Substitutions in a nanobody against a GYD domain-containing protein

The target is a GYD domain-containing protein from unclassified candidate division Zixibacteria.

Target sequence: MATFIMAMTINPNAKKMHADLSQQVNNSFEVFALNNIKLSSLYATLGRYDYLAIFETADQAVAFRTASMINSKGILETETWPVIPYDEFSKLIL

Starting nanobody, numbered sequentially along the chain: QVQLVESGGALVQPGGSLRLSCAASGFTSGILSIRWYRQAPGKEREWVAAIFYVIPTTTYEDSVKGRFTISRDDARNTVYLQMNSLKPEDTAVYYCAATRMLTSGEPPVPDGGYHWGQGTQVTVSS

Co-folded model of the target and the binder:
Amino acid sequence: MATFIMAMTINPNAKKMHADLSQQVNNSFEVFALNNIKLSSLYATLGRYDYLAIFETADQAVAFRTASMINSKGILETETWPVIPYDEFSKLIL
Amino acid sequence: QVQLVESGGALVQPGGSLRLSCAASGFTSGILSIRWYRQAPGKEREWVAAIFYVIPTTTYEDSVKGRFTISRDDARNTVYLQMNSLKPEDTAVYYCAATRMLTSGEPPVPDGGYHWGQGTQVTVSS
Repeated sequence: MATFIMAMTINPNAKKMHADLSQQVNNSFEVFALNNIKLSSLYATLGRYDYLAIFETADQAVAFRTASMINSKGILETETWPVIPYDEFSKLIL
Repeated sequence: QVQLVESGGALVQPGGSLRLSCAASGFTSGILSIRWYRQAPGKEREWVAAIFYVIPTTTYEDSVKGRFTISRDDARNTVYLQMNSLKPEDTAVYYCAATRMLTSGEPPVPDGGYHWGQGTQVTVSS
């Protein structure tokens, strides 16, 4: 299982174009469930990003598909990062 | 271990009211949405209403807007569909469906990631 963080921002055009923005954002989050993603956490954030999701998958292709599906809806723009715990990372560099 | 159980379906006269319940159990992680669908005889299942948990909001199909209200009771882990001003066209089997976060060790959810209840019959006699 590999861990990913997806950082999401609401597309500025979506804010202008969608009267039902909350529903459209919720529909974008449904992509995780529809792809059977192990979504461990979902956060609202203050600052540059609006939402962060922490998820796990055994297959990198699933992470790409999930990000592509969310981006294609045109509501959220995403940045997706593979991550490992710091103690695992430290073993790689020592 | 995830279950949805609908209840409250009955025979009612036109203009009457009915409250359906969708009791959720076995959800160890967060629910994303609960939705009501209905299926009339000889017709395809159609969406009726949804309640979303992450960004709290409710949405309705146009033909039920103003007559139906979806709500939740978190203490009882139950979602309700209050149906007022019922019409013969509302006659159907009503299903609730849920999407949720998966946790480690849980199997994939069949049916495209939706958990479904068994349905409850609503009959509006003319």

All structures and binding effects described here are predicted by a model, and none has been measured in an experiment.

Round 1 makes the substitution V54→E in the binder's CDR2, which is predicted to impair binding. V54 rests against the target's F29 and L42, and with glutamate there the model cannot place the nanobody reliably. The likely cost is that of pushing a charged group against two hydrophobic side chains. The starting sequence remains the working design.

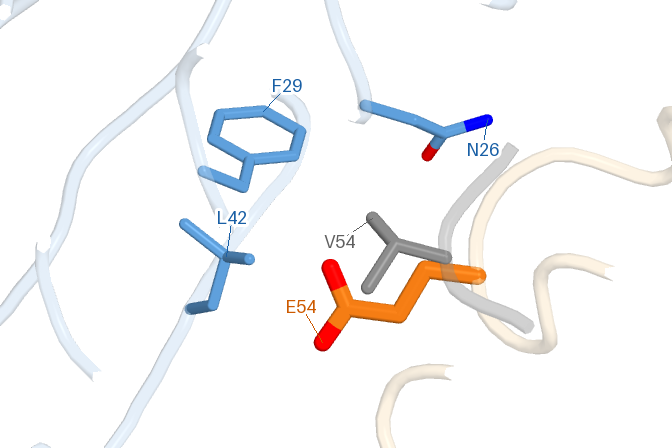
V54→E overlaid on the earlier design's pose, with the old side chain gray, the new one orange and target residues N26, F29 and L42 blue. Each close-up shows one of several predicted models, with close polar atoms joined by dashes; only those that persist from model to model count as bonds in the text.

Round 2 pairs L102→R with T103→S in CDR3. The variant is less likely to bind, by the model. L102 lies against target N36 and K38 and forms a backbone-to-backbone hydrogen bond with target L39, while T103 only grazes K38. No dependable complex emerges. An arginine next to the positive K38 may be unfavorable, though the two substitutions cannot be separated here. Neither is kept.

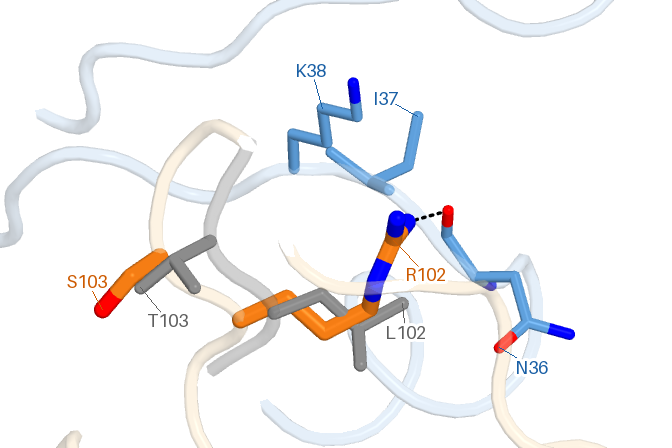
L102→R and T103→S beside target N36, I37 and K38.

Round 3 tries L102→I alone, and the result is inferior by the score. The model no longer settles on a binding mode, although the side chain keeps its size and hydrophobicity. Isoleucine branches closer to the backbone, which may spoil the fit against target N36 and K38 or strain the pairing with the strand at L39. Leucine stays.

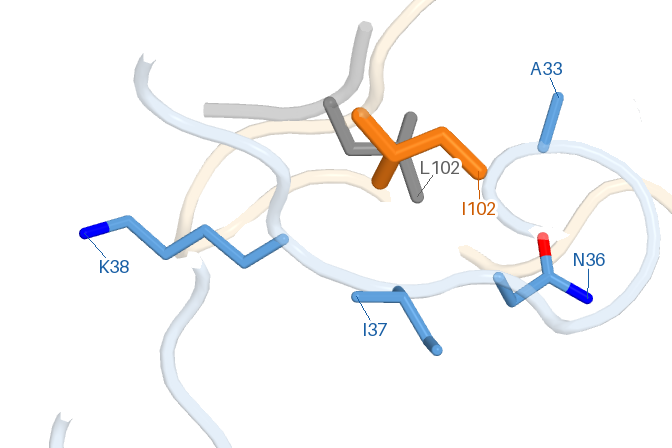
L102→I with target A33, N36, I37 and K38.

Round 4 combines F52→Y in CDR2 with E106→D in CDR3, and the pair is predicted to improve binding. Y52 keeps the ring's contacts with target Q23 and N26 and adds a hydrogen bond to N27 on the same helix. D106 preserves the backbone hydrogen bond to target K38, and binder I55 gains contact with target F29. The tyrosine hydroxyl meeting a polar amide is a plausible source of the gain, but neither change is tested alone. Both enter the working design.

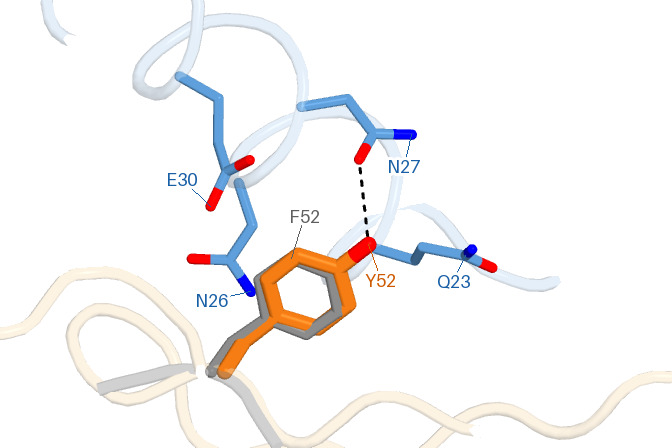
F52→Y with target Q23, N26, N27 and E30.

In round 5, Y114→M in CDR3 is predicted to diminish binding. The tyrosine leans on target L34, whereas methionine finds no lasting partner. Elsewhere, binder I55 and T57 lose contact with target S22, and binder M101 with target S41. These distant losses suggest that trading the ring for a flexible chain shifts how the whole nanobody sits. Y114 is retained.

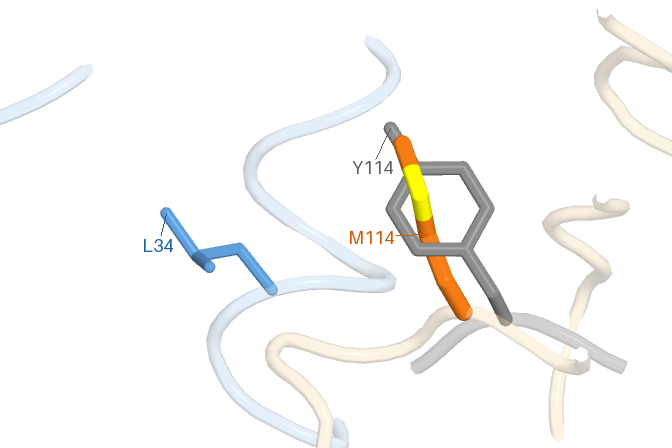
Y114→M next to target L34.

Round 6 introduces T99→N and S104→Y, both in CDR3. By the model, this variant is far less likely to bind. T99 touches target E30 and hydrogen bonds to it, and S104 lies at the fringe near target K38 and E56. The variant's placement is too uncertain to read new contacts. Asparagine may fit poorly against the helix, or tyrosine may crowd the edge of the site. Both are dropped.

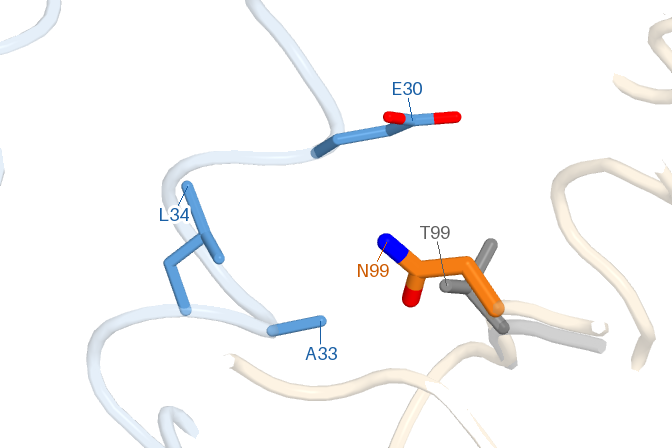
T99→N with target E30, A33 and L34.

Round 7 puts V109→P into CDR3 and is predicted to impair binding severely. The backbone of V109 hydrogen bonds to N36 in a target loop, and the proline variant has no well-defined position on the target. Proline lacks an amide hydrogen and restricts backbone angles, so it could remove that bond or bend CDR3 away from it. Valine stays.

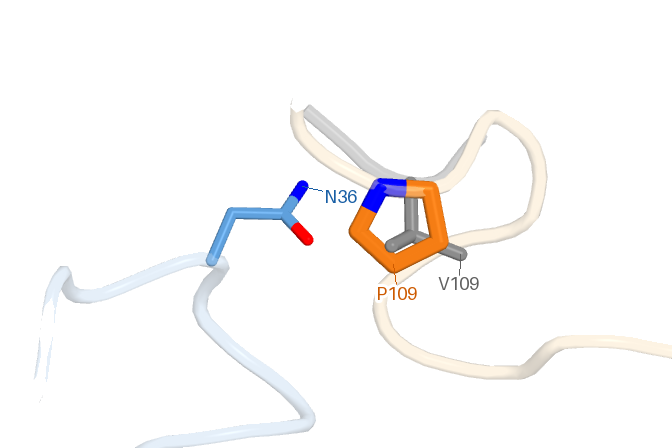
V109→P beside target N36.

Round 8 brings together Y52→W and T57→H in CDR2 and G113→N in CDR3. The combination is far inferior by the score. In the working design, Y52 meets target Q23, N26 and N27, T57 rests on target S22, and G113 skims target A33 and L34. The model finds no convincing arrangement for the variant. All three residues grow, and tryptophan lacks the hydroxyl suited to N27, so crowding and a lost hydrogen bond are both possible. None is carried forward.

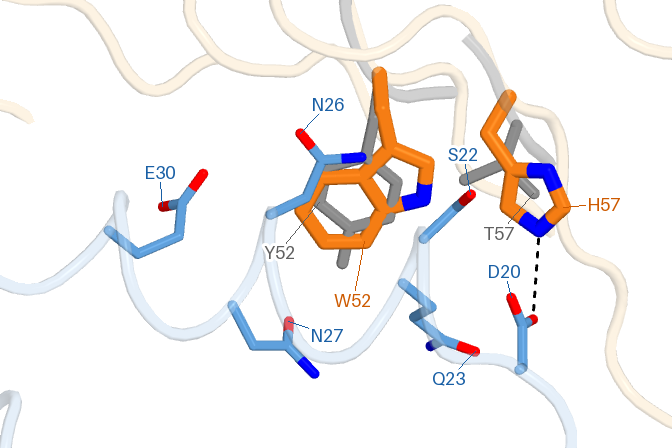
Y52→W and T57→H with target D20, S22, Q23, N26, N27 and E30.

Round 9 changes a residue in each CDR, with S33→F, Y52→F and D106→T. Together they are predicted to diminish binding sharply. The outgoing residues all make hydrogen bonds: S33 to target E30, Y52 to target N27, and D106 a backbone bond to target K38. The new complex cannot be modelled with confidence. The phenylalanines remove hydroxyls facing the helix, and a ring may be too large for the serine's space, but each one's share is unknown. The working design is unchanged.

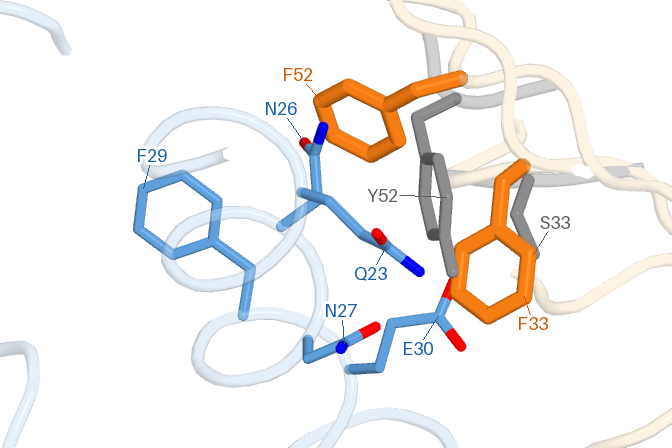
Y52→F and S33→F overlaid on the earlier design's pose, with target Q23, N26, N27, F29 and E30.

Round 10 tests L32→F in CDR1, which is predicted to boost binding. Leucine hardly reaches target F29, E30 and A33, while phenylalanine sits firmly against all of them and against L39. The larger, flat side chain appears to fill a mostly hydrophobic space between helix and strand. Binder R35 also gains a hydrogen bond to target N27, although binder I55, T99 and M101 lose their packing against target S22, E30 and S41, respectively. F32 joins the working design.

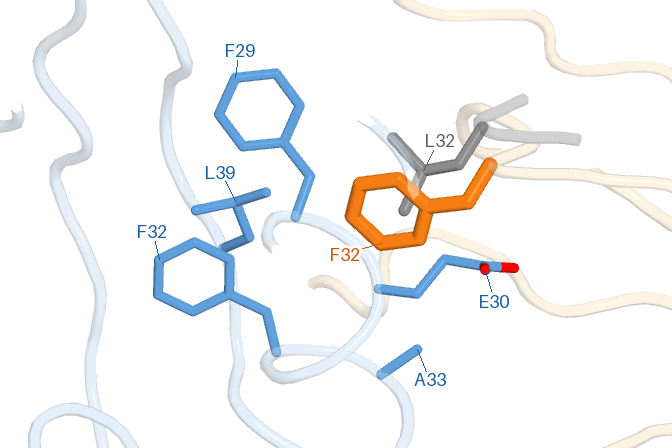
Binder L32→F among target F29, E30, F32, A33 and L39.

Round 11 makes G112→L in CDR3, leaving the nanobody much less likely to bind, by the model. G112 only brushes target L34, and the leucine variant yields no trustworthy complex. There may be no room for a side chain here, or the loop may need backbone angles that glycine adopts most easily. Glycine is kept.

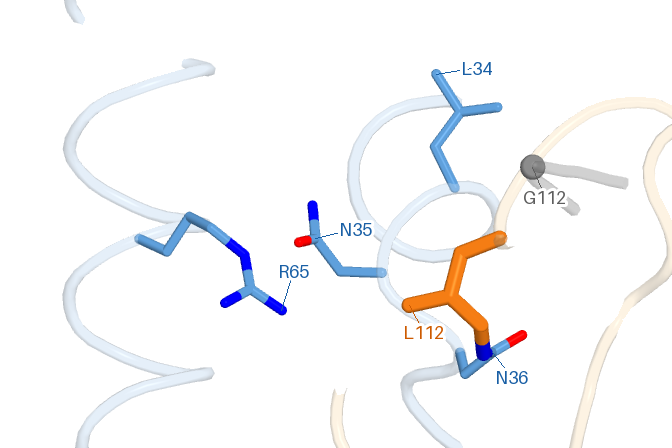
G112→L with target L34, N35, N36 and R65.

Round 12 combines I55→Q in CDR2 with R100→M and P108→F in CDR3. The set is predicted to impair binding greatly. I55 covers target V25 and F29 and makes a backbone hydrogen bond to N26, while R100 and P108 have only marginal contact with target A33 and N36, respectively. The variant's binding mode is unresolved. A polar glutamine on a hydrophobic patch could be responsible, as could losing a proline that shapes CDR3. All three are discarded.

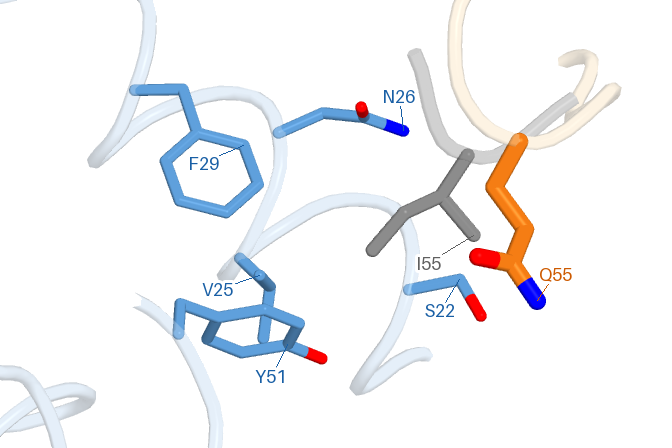
I55→Q overlaid on the earlier design's pose, with target S22, V25, N26, F29 and Y51.

Round 13 applies F32→L in CDR1 with T99→L and Y114→R in CDR3, and by the score it is far inferior. Binder L32 holds on to target E30 but gives up F29, A33 and L39. L99 exchanges the threonine's hydrogen bond for packing against target E30, A33 and L34, and R114 scarcely reaches L34, where the tyrosine rested. Binder I55 also loses target F29 and regains S22. Round 10 suggests that removing the ring at 32 explains part of the drop, leaving the effects of the other two open. The working design stands.

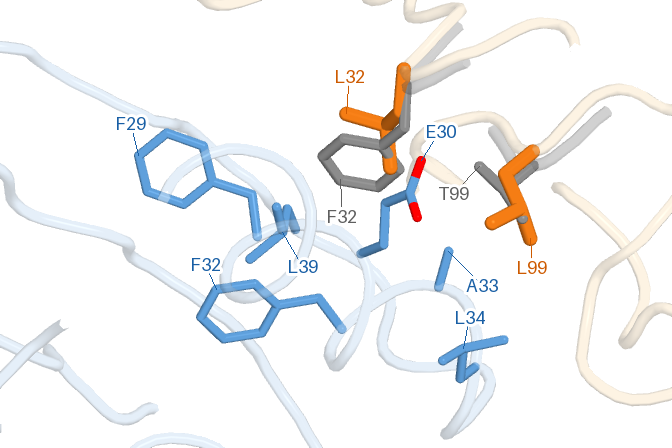
Binder F32→L and T99→L with target F29, E30, F32, A33, L34 and L39.

In round 14, the binder takes F32→K and G112→F, which are predicted to diminish binding heavily. The model cannot dock this variant with any certainty. Lysine brings a charge to where the ring met target F29, A33 and L39, and the nearby acidic E30 apparently does not make up for the changes. Bulk at 112, beside target L34, was already unfavorable in round 11, so both substitutions may contribute. Neither is adopted.

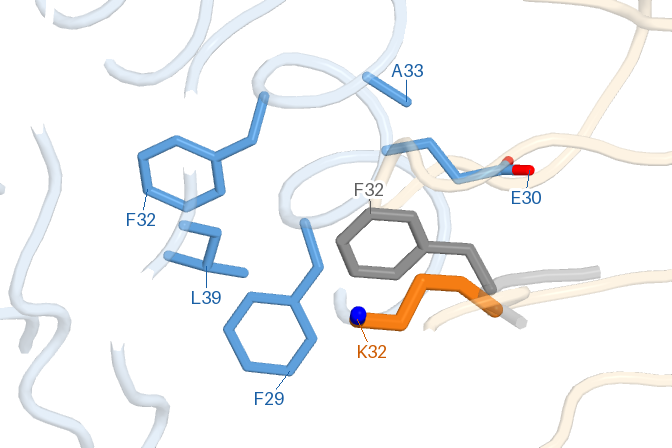
Binder F32→K overlaid on the earlier design's pose, with target F29, E30, F32, A33 and L39.

Round 15 makes the single binder substitution F32→Q. The nanobody becomes far less likely to bind, by the model. The ring's contacts with target F29, E30, A33 and L39 give way to an uncertain placement. With nothing else changed, this supports the inference that the site prefers a broad hydrophobic surface, which a flexible polar amide cannot supply. Phenylalanine stays.

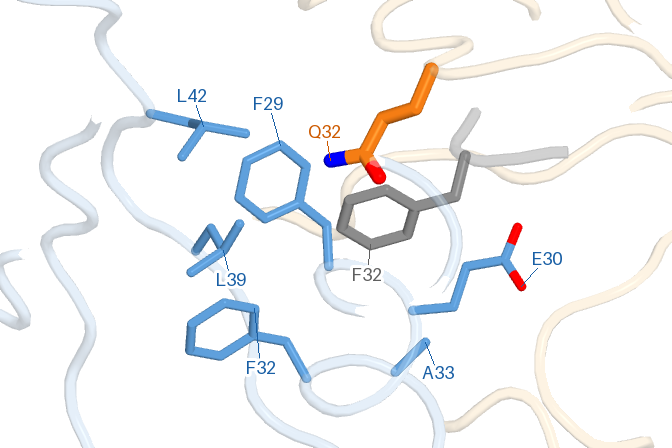
Binder F32→Q with target F29, E30, F32, A33, L39 and L42.

Round 16 groups T99→L, R100→Q and T103→S in CDR3, and they are predicted to improve binding. L99 gives up the hydrogen bond to target E30 and instead lies against E30 and A33. Q100 remains at the margin of target A33, S103 lightly touches target K38 and L39, and binder Y114 loses its packing against target L34. Leucine may cover the helix better while binder S33 and R35 satisfy the E30 carboxylate, though no variant isolates it. All three are carried forward. T99→L and T103→S each appeared in a rejected combination earlier, so a group's result need not apply to every member.

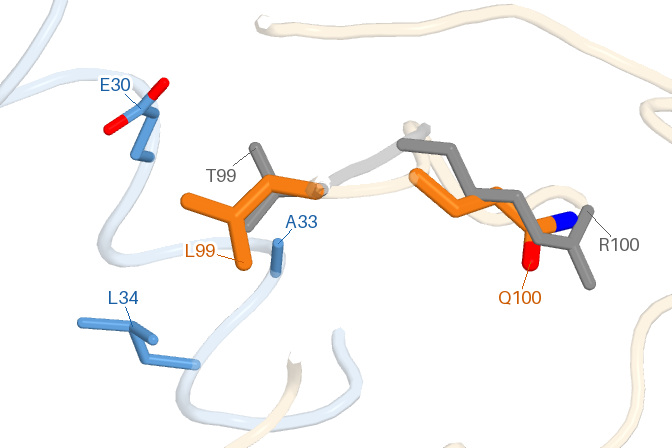
T99→L and R100→Q with target E30, A33 and L34.

Round 17 introduces R35→Y in CDR1, T57→Q in CDR2 and P108→Y in CDR3. This variant is greatly inferior by the score. R35 forms a salt bridge with target E30 and a hydrogen bond with N27, whereas T57 only skirts target S22, Q23 and N26, and P108 target N36. No reliable structure of the new complex results. Losing the charge pair is the most evident explanation, although the other changes may add to it. None is kept.

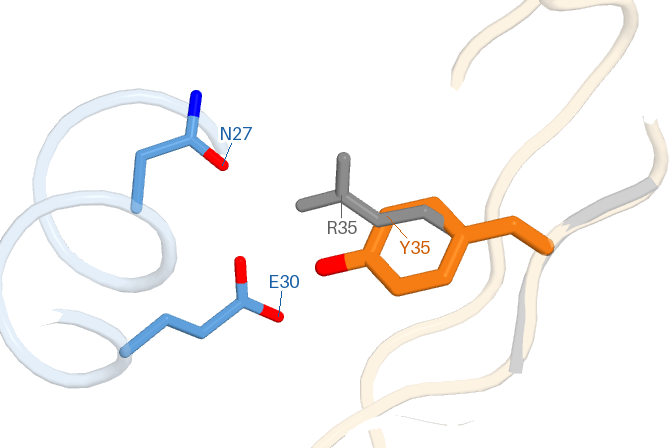
R35→Y overlaid on the earlier design's pose, with target N27 and E30.

The best design is the one from round 16, carrying L32→F, F52→Y, T99→L, R100→Q, T103→S and E106→D. By the model, it is far more likely to bind than the starting nanobody, and its interface is predicted with moderate confidence.

Final sequence: QVQLVESGGALVQPGGSLRLSCAASGFTSGIFSIRWYRQAPGKEREWVAAIYYVIPTTTYEDSVKGRFTISRDDARNTVYLQMNSLKPEDTAVYYCAALQMLSSGDPPVPDGGYHWGQGTQVTVSS

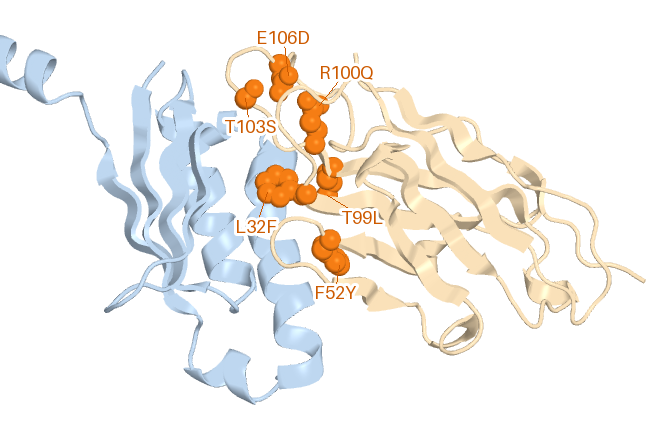
The whole final complex, with the target pale blue, the binder pale orange and the side chains that differ from the start as orange spheres.

The predictions favor a binder that covers the hydrophobic surface where the target's helix meets its neighboring strand. Phenylalanine at binder position 32, reaching target F29, A33 and L39, is the best-supported choice, since leucine and glutamine each fare worse in direct comparisons. Nonpolar V54, I55 and M101 extend that cover over target V25, F29 and L39, and L99 lies along target E30 and A33.

On the polar side of the helix, the favored design supplies matching partners: a positive R35 for target E30 and N27, a small hydroxyl at S33 for E30, and tyrosine at 52 to lie on Q23 and N26 while bonding to N27. The evidence for these, as for L99, comes from combined substitutions. CDR3 holds the strand and adjoining loop through backbone hydrogen bonds, from binder L102 to target L39, D106 to K38 and V109 to N36, so its shape probably matters as much as its side chains.

The predictions argue against charged or polar residues at binder position 32, glutamate at 54, isoleucine at 102, proline at 109, bulk at 112 and methionine at 114. Less directly, they also discourage a polar residue at 55 and aromatic replacements for S33 or R35.